Side-chain swaps in a minibinder against a recombinase family protein

The target is a recombinase family protein, possibly a single domain of it: MTSALELPRLLASRVRAPGRRNAELRALREAFRRTVVEDITGPVVAALYVLVRPGQDPAPRLAGARAAAGRAGYTVAEVLVEDAWTEDPALRPRLAYALTLMQQRGIHGLVAVSRTDISCHDGLYEAELRRLRGAGGFLYLAHDEVHS

The starting design is a minibinder of 93 residues: SAEELLRLAMNLFREIMKMVAEGKGEVTALLTAEQMRMFRNNIADMYPLLKELLKNGFPPSTKVKIEMEEEPDRVDVYVSVDGAEHKLVVREQ

The two are predicted to dock like this:
């Protein structure tokens, strides 16, 4: 049963600015990446990060992330396959490990396929971008948030 | 437009409900290039719209989960209804 506030509020908020937050989030993600990368004088080191369902073959998504890392010129040091699906990325053990690697300077960033490896929720996605930056790293995507 | 996005959400919702009613594990939905671009650029709006529609498409006690995963050539929409798994593969025509 839809509450008196749930459906109308949801529809109204989606109508006002469809797609605009994607451009803002892409700009934020790219600004963070640029800032991190421009301070590195040697190879930029990344981990591949993909989110899959339990039992899903990760190979196609890993291939996409690896190709993106190659095009960007990033060295791949770790391959992280997350199958512990939660809506909140902060609760995922492979992301927690990646943050530790960043804090220890073992990697400079993550390469994923799309934002759906992190979150479909704008607030949670932005929070994760900021957590990665706070750990000294970035997120790079094979397919960015804005499609032409 | 918001009307086009809602219409797209309703179309996908109808495909999912049919898939679930028929007990199919996987069904493909074909979108025009314009509809696919709209879906991908508005995935953050489509996800909660579709989640809300699906929750209202079943009795209140039904456990419904939805997940979306972008691939280069498609968007996979995973739906779980009381543990029964279904996948809508959304592709361009």
């Amino acid at each position: 049963m839809t509450s008196a506030l749930e459906l109308p509020r949801l529809l109204a908020s989606r109508v006002r600015a469809p797609g605009r937050r994607n451009a803002e989030l892409r700009a934020l993600r790219e600004a963070f990446r640029r800032t991190v990368v421009e301070d590195i004088t040697g190879p930029v080191v990344a981990a591949l990060y993909v989110l899959v369902r339990p039992g899903q073959d990760p190979a196609p998504r890993l291939a996409g992330a690896r190709a993106a890392a190659g095009r960007a010129g990033y060295t791949v040091a770790e391959v992280l396959v997350e199958d512990a699906w939660t809506e909140d990325p902060a609760l995922r053990p492979r992301l927690a490990y990646a943050l530790t690697l960043m804090q220890q300077r073992g990697i400079h960033g993550l390469v994923a396929v799309s934002r759906t490896d992190i979150s479909c929720h704008d607030g949670l996605y932005e929070a994760e971008l900021r957590r990665l930056r706070g750990a000294g790293g970035f997120l790079y995507l094979a397919h960015d948030e804005v499609h032409s | 437009s918001a009307e086009e996005l809602l219409r797209l959400a309703m179309n996908l919702f109808r495909e999912i409900m049919k898939m679930v009613a028929e007990g199919k594990g996987e069904v493909t939905a074909l979108l025009t290039a314009e509809q696919m671009r709209m879906f991908r650029n508005n995935i953050a709006d489509m996800y909660p719209l579709l989640k809300e529609l699906l929750k209202n498409g079943f009795p209140p006690s039904t456990k419904v989960k939805i997940e979306m995963e972008e691939e280069p050539d498609r968007v996979d929409v995973y739906v779980s209804v009381d543990g029964a798994e279904h996948k809508l593969v959304v592709r361009e025509q």

The binder meets the target mainly through its second helix and second strand. On helix 2, binder R37, R40 and N41 gather around H147 in the target's C-terminal tail, and N41 also hydrogen bonds to target N22. Further along, binder Y47 lies against target C120 and H121, and binder K51 pairs with target E87. Strand 2 presents acidic side chains to the target's arginines, E67 to R53 and both E69 and E71 to R61. Helix 1 touches target V15 through A2.

All structures and binding effects described here are computed, and none has been measured.

The first candidate, R40→H in helix 2, is predicted to be strongly deleterious. The arginine rests against target H147, and with histidine in its place the binder cannot be positioned reliably. The shorter, stiffer side chain may be unable to lie along the target's tail, or the lost charge may matter. The starting design is kept.

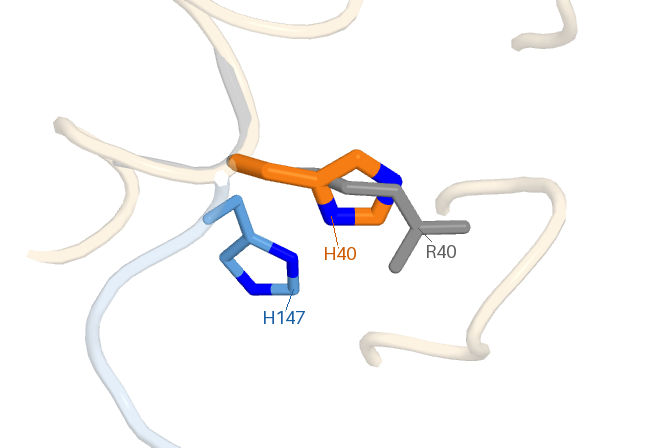
R40→H laid onto the earlier design's pose, with the old side chain in gray, the new one in orange and target H147 in blue. Dashes in these pictures mark polar contacts in a single prediction; the description keeps to bonds found in a majority of the models.

With L6→V in helix 1, the modelled interface improves. Leucine only grazes target L11, whereas valine settles against P8, L11 and A12, a nonpolar patch on a target helix. A salt bridge also appears between binder E52 and target R14. The shorter branched side chain probably lets the helices fit together more closely. This candidate becomes the best design so far.

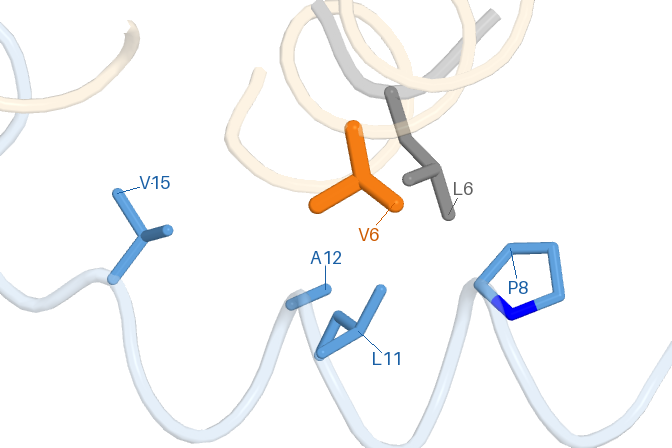
L6→V with target P8, L11, A12 and V15.

N41→R, in helix 2, is expected to reduce affinity sharply. The asparagine lies against target H147 and hydrogen bonds to its backbone, while its own backbone bonds to target N22. The arginine variant has no dependable pose, which suggests that a long, charged side chain does not fit this close polar junction. N41 stays.

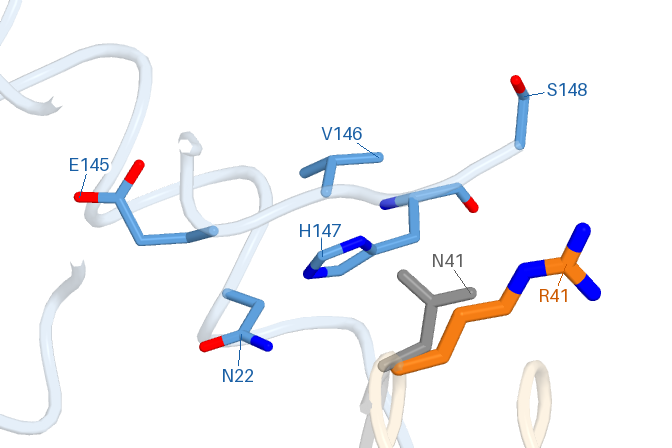
N41→R overlaid on the earlier pose, with target N22 and E145 through S148.

K51→N, further along the same helix, is expected to hurt badly. Lysine forms a salt bridge with E87 on a target loop, and after the swap the binder's placement becomes uncertain. Asparagine has neither the charge nor the reach of lysine, so loss of that pairing is the likely cause. The swap is dropped.

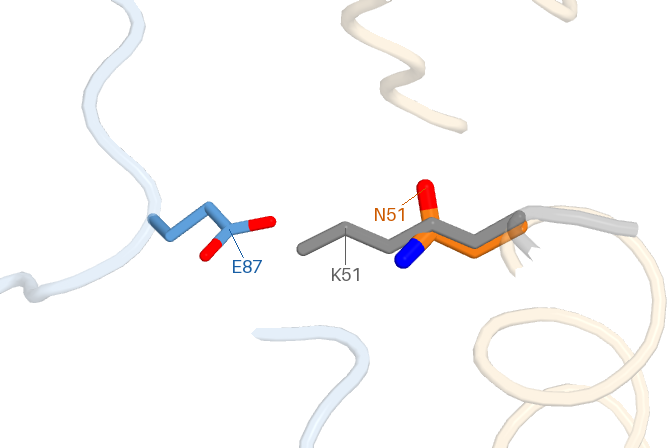
K51→N overlaid on the earlier pose, with target E87.

A44→G, in the middle of helix 2, is expected to enhance affinity greatly. Alanine and glycine both just brush target R115, C120 and D122, so the position's own contacts do not explain the result. Nearby, binder I43 and M68 come to rest on target C120, binder D45 approaches the like-charged target D122, and binder Y47 loses contact with target H121. Glycine usually costs a helix some stability, but removing the methyl group may let this face sit closer to the target. G44 joins V6 in the best design so far.

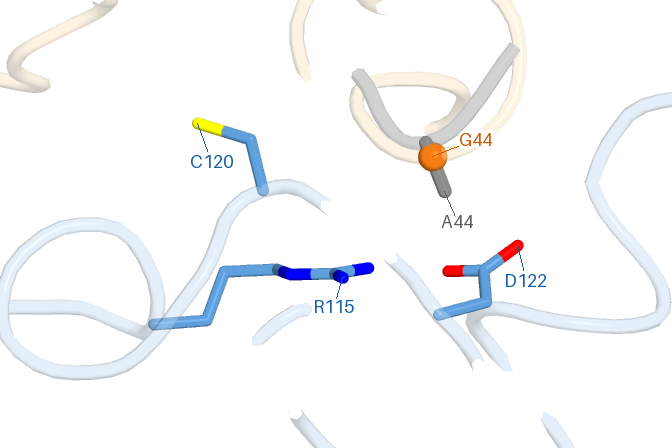
A44→G with target R115, C120 and D122.

The modelled interface deteriorates with N41→D. Aspartate is nearly the same shape as asparagine and keeps the hydrogen bonds to target N22 and H147, along with the packing against V146 and H147. The losses lie elsewhere, as binder R37 leaves target S148 and binder I43 leaves target C120. A negative charge may be poorly tolerated beside the target's tail even when the shape fits. Asparagine is retained.

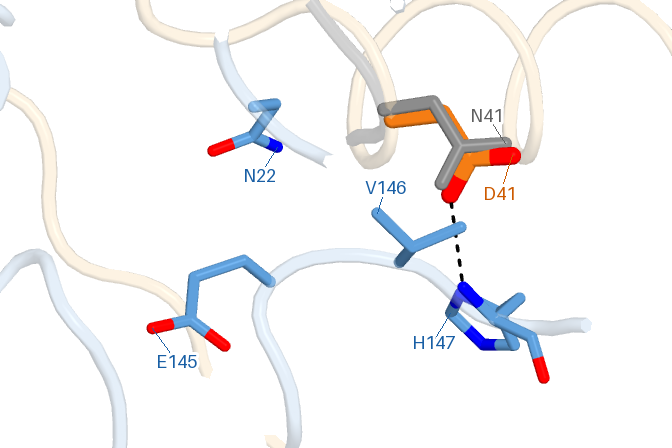
N41→D with target N22, E145, V146 and H147.

D45→V in helix 2 is predicted to be highly deleterious. The aspartate sits near target D122, an apparent repulsion, yet replacing it leaves no reliable model of the complex. Its contacts do not account for this. Valine is nonpolar and branches close to the backbone, which could disturb a helix that already has glycine next door. D45 remains.

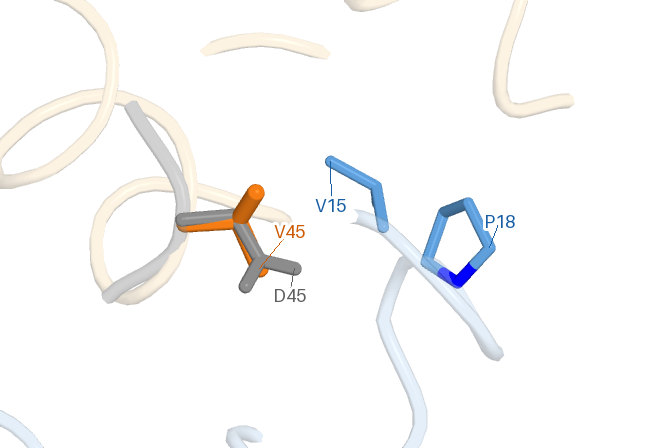
D45→V overlaid on the earlier pose, with target V15 and P18.

E3→R, near the start of helix 1, is predicted to be neutral. Glutamate skims target A12, and arginine makes equally faint contact with target R9. The position seems too peripheral for even a charge reversal to matter, and the swap is not kept.

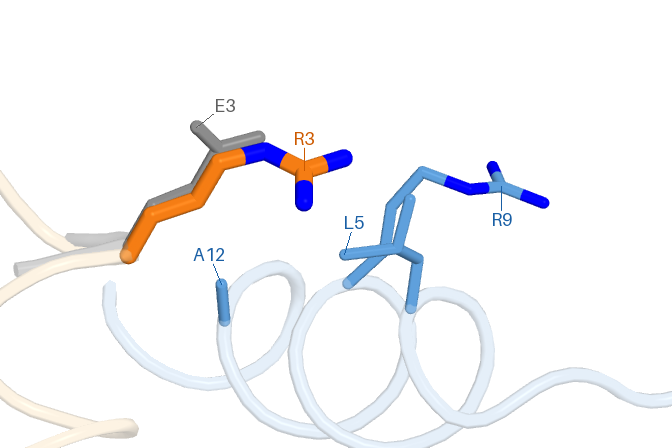
E3→R with target L5, R9 and A12.

L53→A, late in helix 2, is expected to leave affinity about the same. Both side chains lie against target L11. With alanine, binder M10 and F13 reach target L11 and L7 respectively, and binder D45 hydrogen bonds to the backbone of target G19, while binder A2 loses target A12. Neighbouring residues may make up for the missing bulk. The best design so far keeps L53.

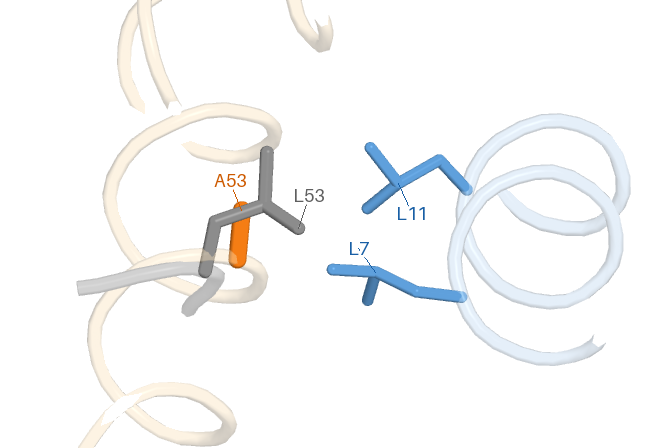
L53→A with target L7 and L11.

On strand 2, E69→L is expected to help. Glutamate hydrogen bonds to target Q56 and forms a salt bridge with R61. Leucine gives up those polar links, stays against R61, and also meets target L51, W85 and T116, while binder E70 regains a hydrogen bond to target S114. The target's leucine, tryptophan ring and arginine stem appear to form a pocket better served by a hydrophobic side chain than by a charge. L69 is carried forward with V6 and G44.

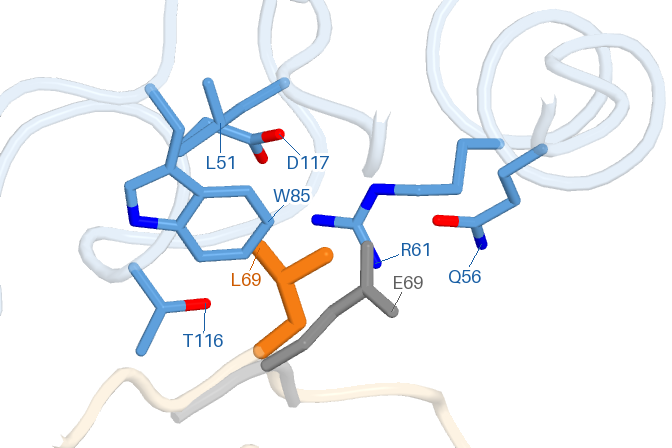
E69→L with target L51, Q56, R61, W85, T116 and D117.

The modelled interface is no better or worse with A2→V at the tip of helix 1. Alanine touches target V15, and valine extends the contact to A12 and P18, while binder E52 gains packing against target R14. Extra contact at this edge apparently adds little, and A2 stays.

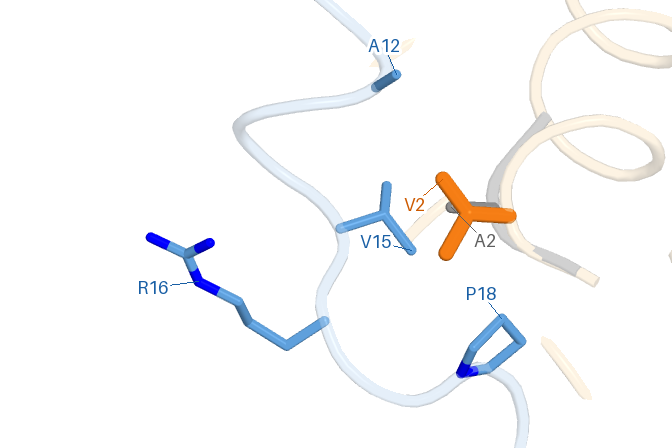
A2→V with target A12, V15, R16 and P18.

I43→L in helix 2 is expected to reduce affinity. Isoleucine sits against target R115 and C120, whereas leucine only grazes T116 and C120. The backbone hydrogen bond from binder R40 to target N22 is also lost. The two side chains are the same size, so the shifted branch point probably loosens the fit in this particular design. The swap is set aside.

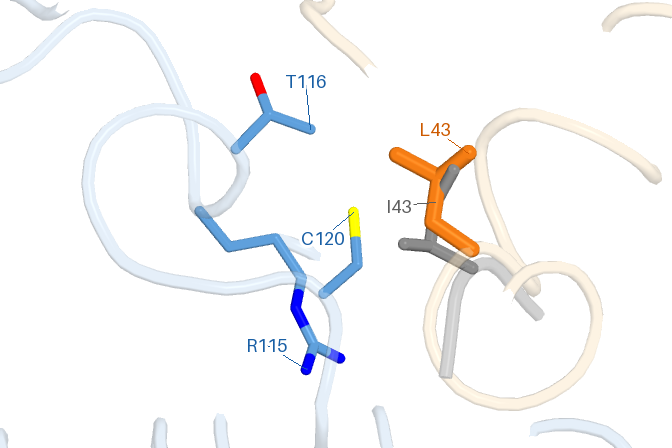
I43→L with target R115, T116 and C120.

E70→Y on strand 2 is predicted to be deleterious. Tyrosine preserves the backbone hydrogen bonds to target R61 and T116 and still lies against S114 and T116. It lacks glutamate's side-chain hydrogen bonds to target S114 and H147, and binder R40 loses its backbone bond to target N22. The carboxylate seems to link a target loop and the tail in a way the aromatic side chain cannot. E70 is retained.

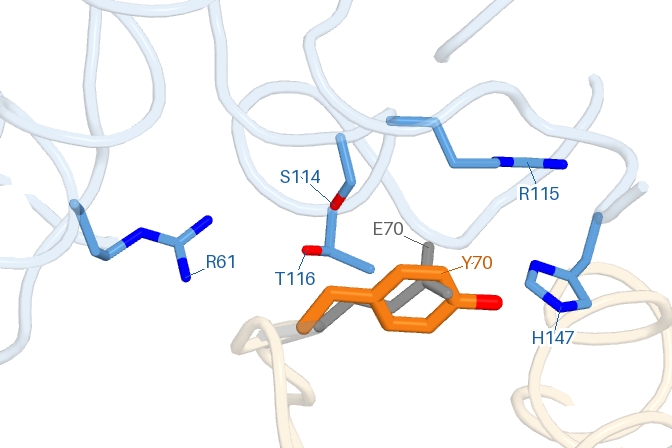
E70→Y with target R61, S114, R115, T116 and H147.

P48→E in helix 2 is predicted to be beneficial. Proline has no consistent contact with the target, while glutamate hydrogen bonds to target H121, although binder I43 slips off target C120. Replacing proline also restores a backbone amide hydrogen, which may steady the helix. This swap alone cannot separate that effect from the new bond. E48 becomes part of the best design so far.

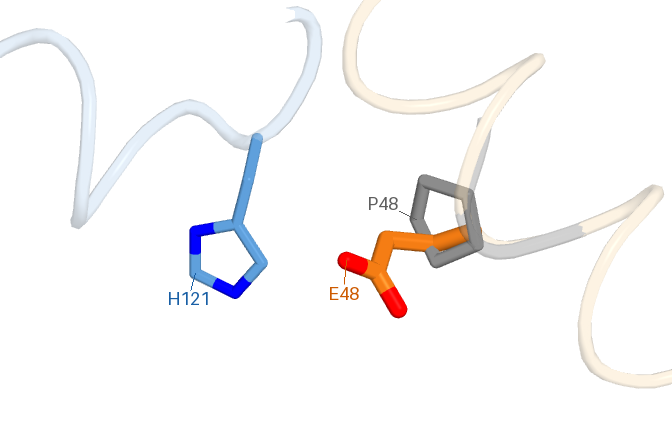
P48→E with target H121.

A2→V, now made with E48 present, is expected to neither help nor hurt. Here alanine already touches target A12 and V15, and valine adds P18. The larger nonpolar surface again seems to offer no advantage, so alanine is kept.

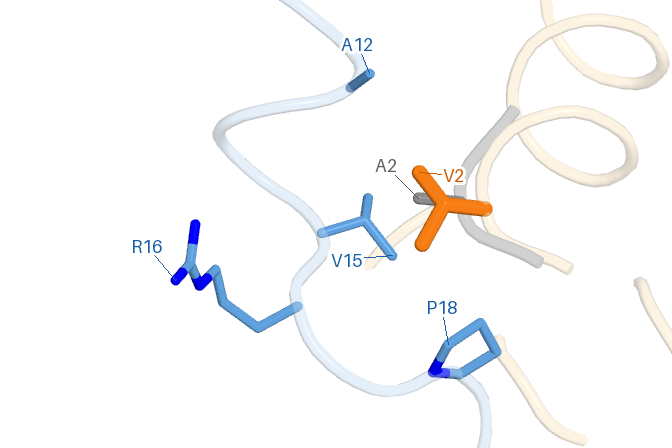
A2→V with target A12, V15, R16 and P18.

N41→H is expected to hurt. Histidine keeps the backbone bond to target N22 and leans on V146, but loses both the packing and the hydrogen bond with H147. Binder R37 also parts from target S148. Taken with the arginine and aspartate candidates, this suggests that the site needs both the small size and the neutral amide of asparagine, which stays.

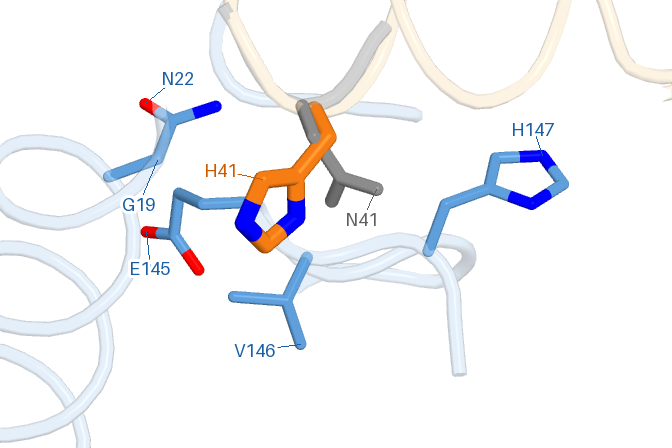
N41→H with target G19, N22, E145, V146 and H147.

I43→L, repeated in the design carrying E48, is predicted to be neutral. Isoleucine now rests on target R115 and T116. Leucine holds on to R115, while binder L69 loses contact with target L51. Keeping R115 may be why the swap is tolerated here when it was costly earlier. It brings no gain, and I43 remains.

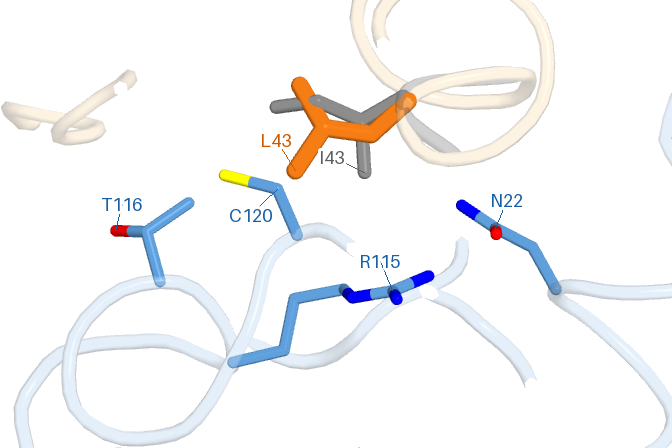
I43→L with target N22, R115, T116 and C120.

With A2→E, predicted affinity is essentially unchanged. Glutamate keeps the contact with target V15 and trades A12 for P18, while binder P72 loses touch with target H143. Since alanine, valine and glutamate fare alike, this position is probably exposed enough to accept varied chemistry. The swap is not adopted.

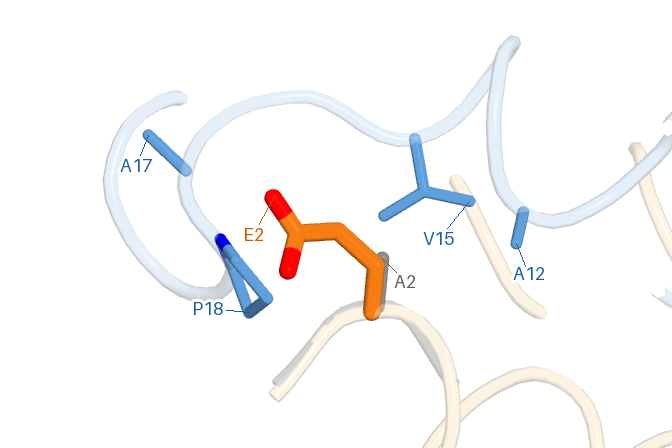
A2→E with target A12, V15, A17 and P18.

The best design overall carries L6→V + A44→G + P48→E + E69→L. Its interface is modelled with confidence, and it is predicted to bind far better than the starting design.

Its sequence is: SAEELVRLAMNLFREIMKMVAEGKGEVTALLTAEQMRMFRNNIGDMYELLKELLKNGFPPSTKVKIEMLEEPDRVDVYVSVDGAEHKLVVREQ

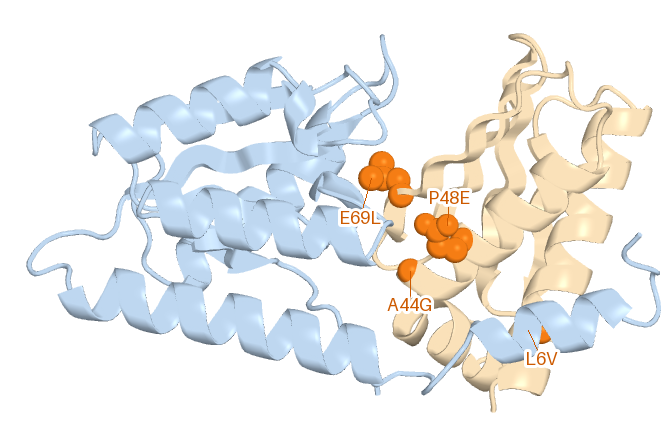
The whole final complex, with the target in pale blue, the binder in pale orange and the side chains that differ from the start as orange spheres.

The predictions favor a binder whose second helix lies close to the target and keeps specific polar side chains. These are arginine at 40 against target H147, asparagine at 41 between target N22 and H147, and lysine at 51 opposite target E87. On the same helix they prefer glycine to alanine at 44, and glutamate to proline at 48, within reach of target H121. Isoleucine is the safer choice at 43, beside target R115, and aspartate does far better than valine at 45 despite the nearby target D122.

On strand 2, the predictions favor different chemistry at adjacent positions: hydrophobic leucine at 69 for the pocket around target L51 and W85, and hydrogen-bonding glutamate at 70 for target S114 and H147. Binder E67, E71 and E85 form salt bridges with target R53 or R61, though none of them was varied. On helix 1, a compact valine at 6 suits the patch of target P8, L11 and A12. Binder positions 2, 3 and 53 tolerate the swaps tried without benefiting from them. The changes predicted to be worth avoiding are bulk or charge at 41, histidine at 40, valine at 45, loss of the long positive side chain at 51, and an aromatic ring in place of the carboxylate at 70.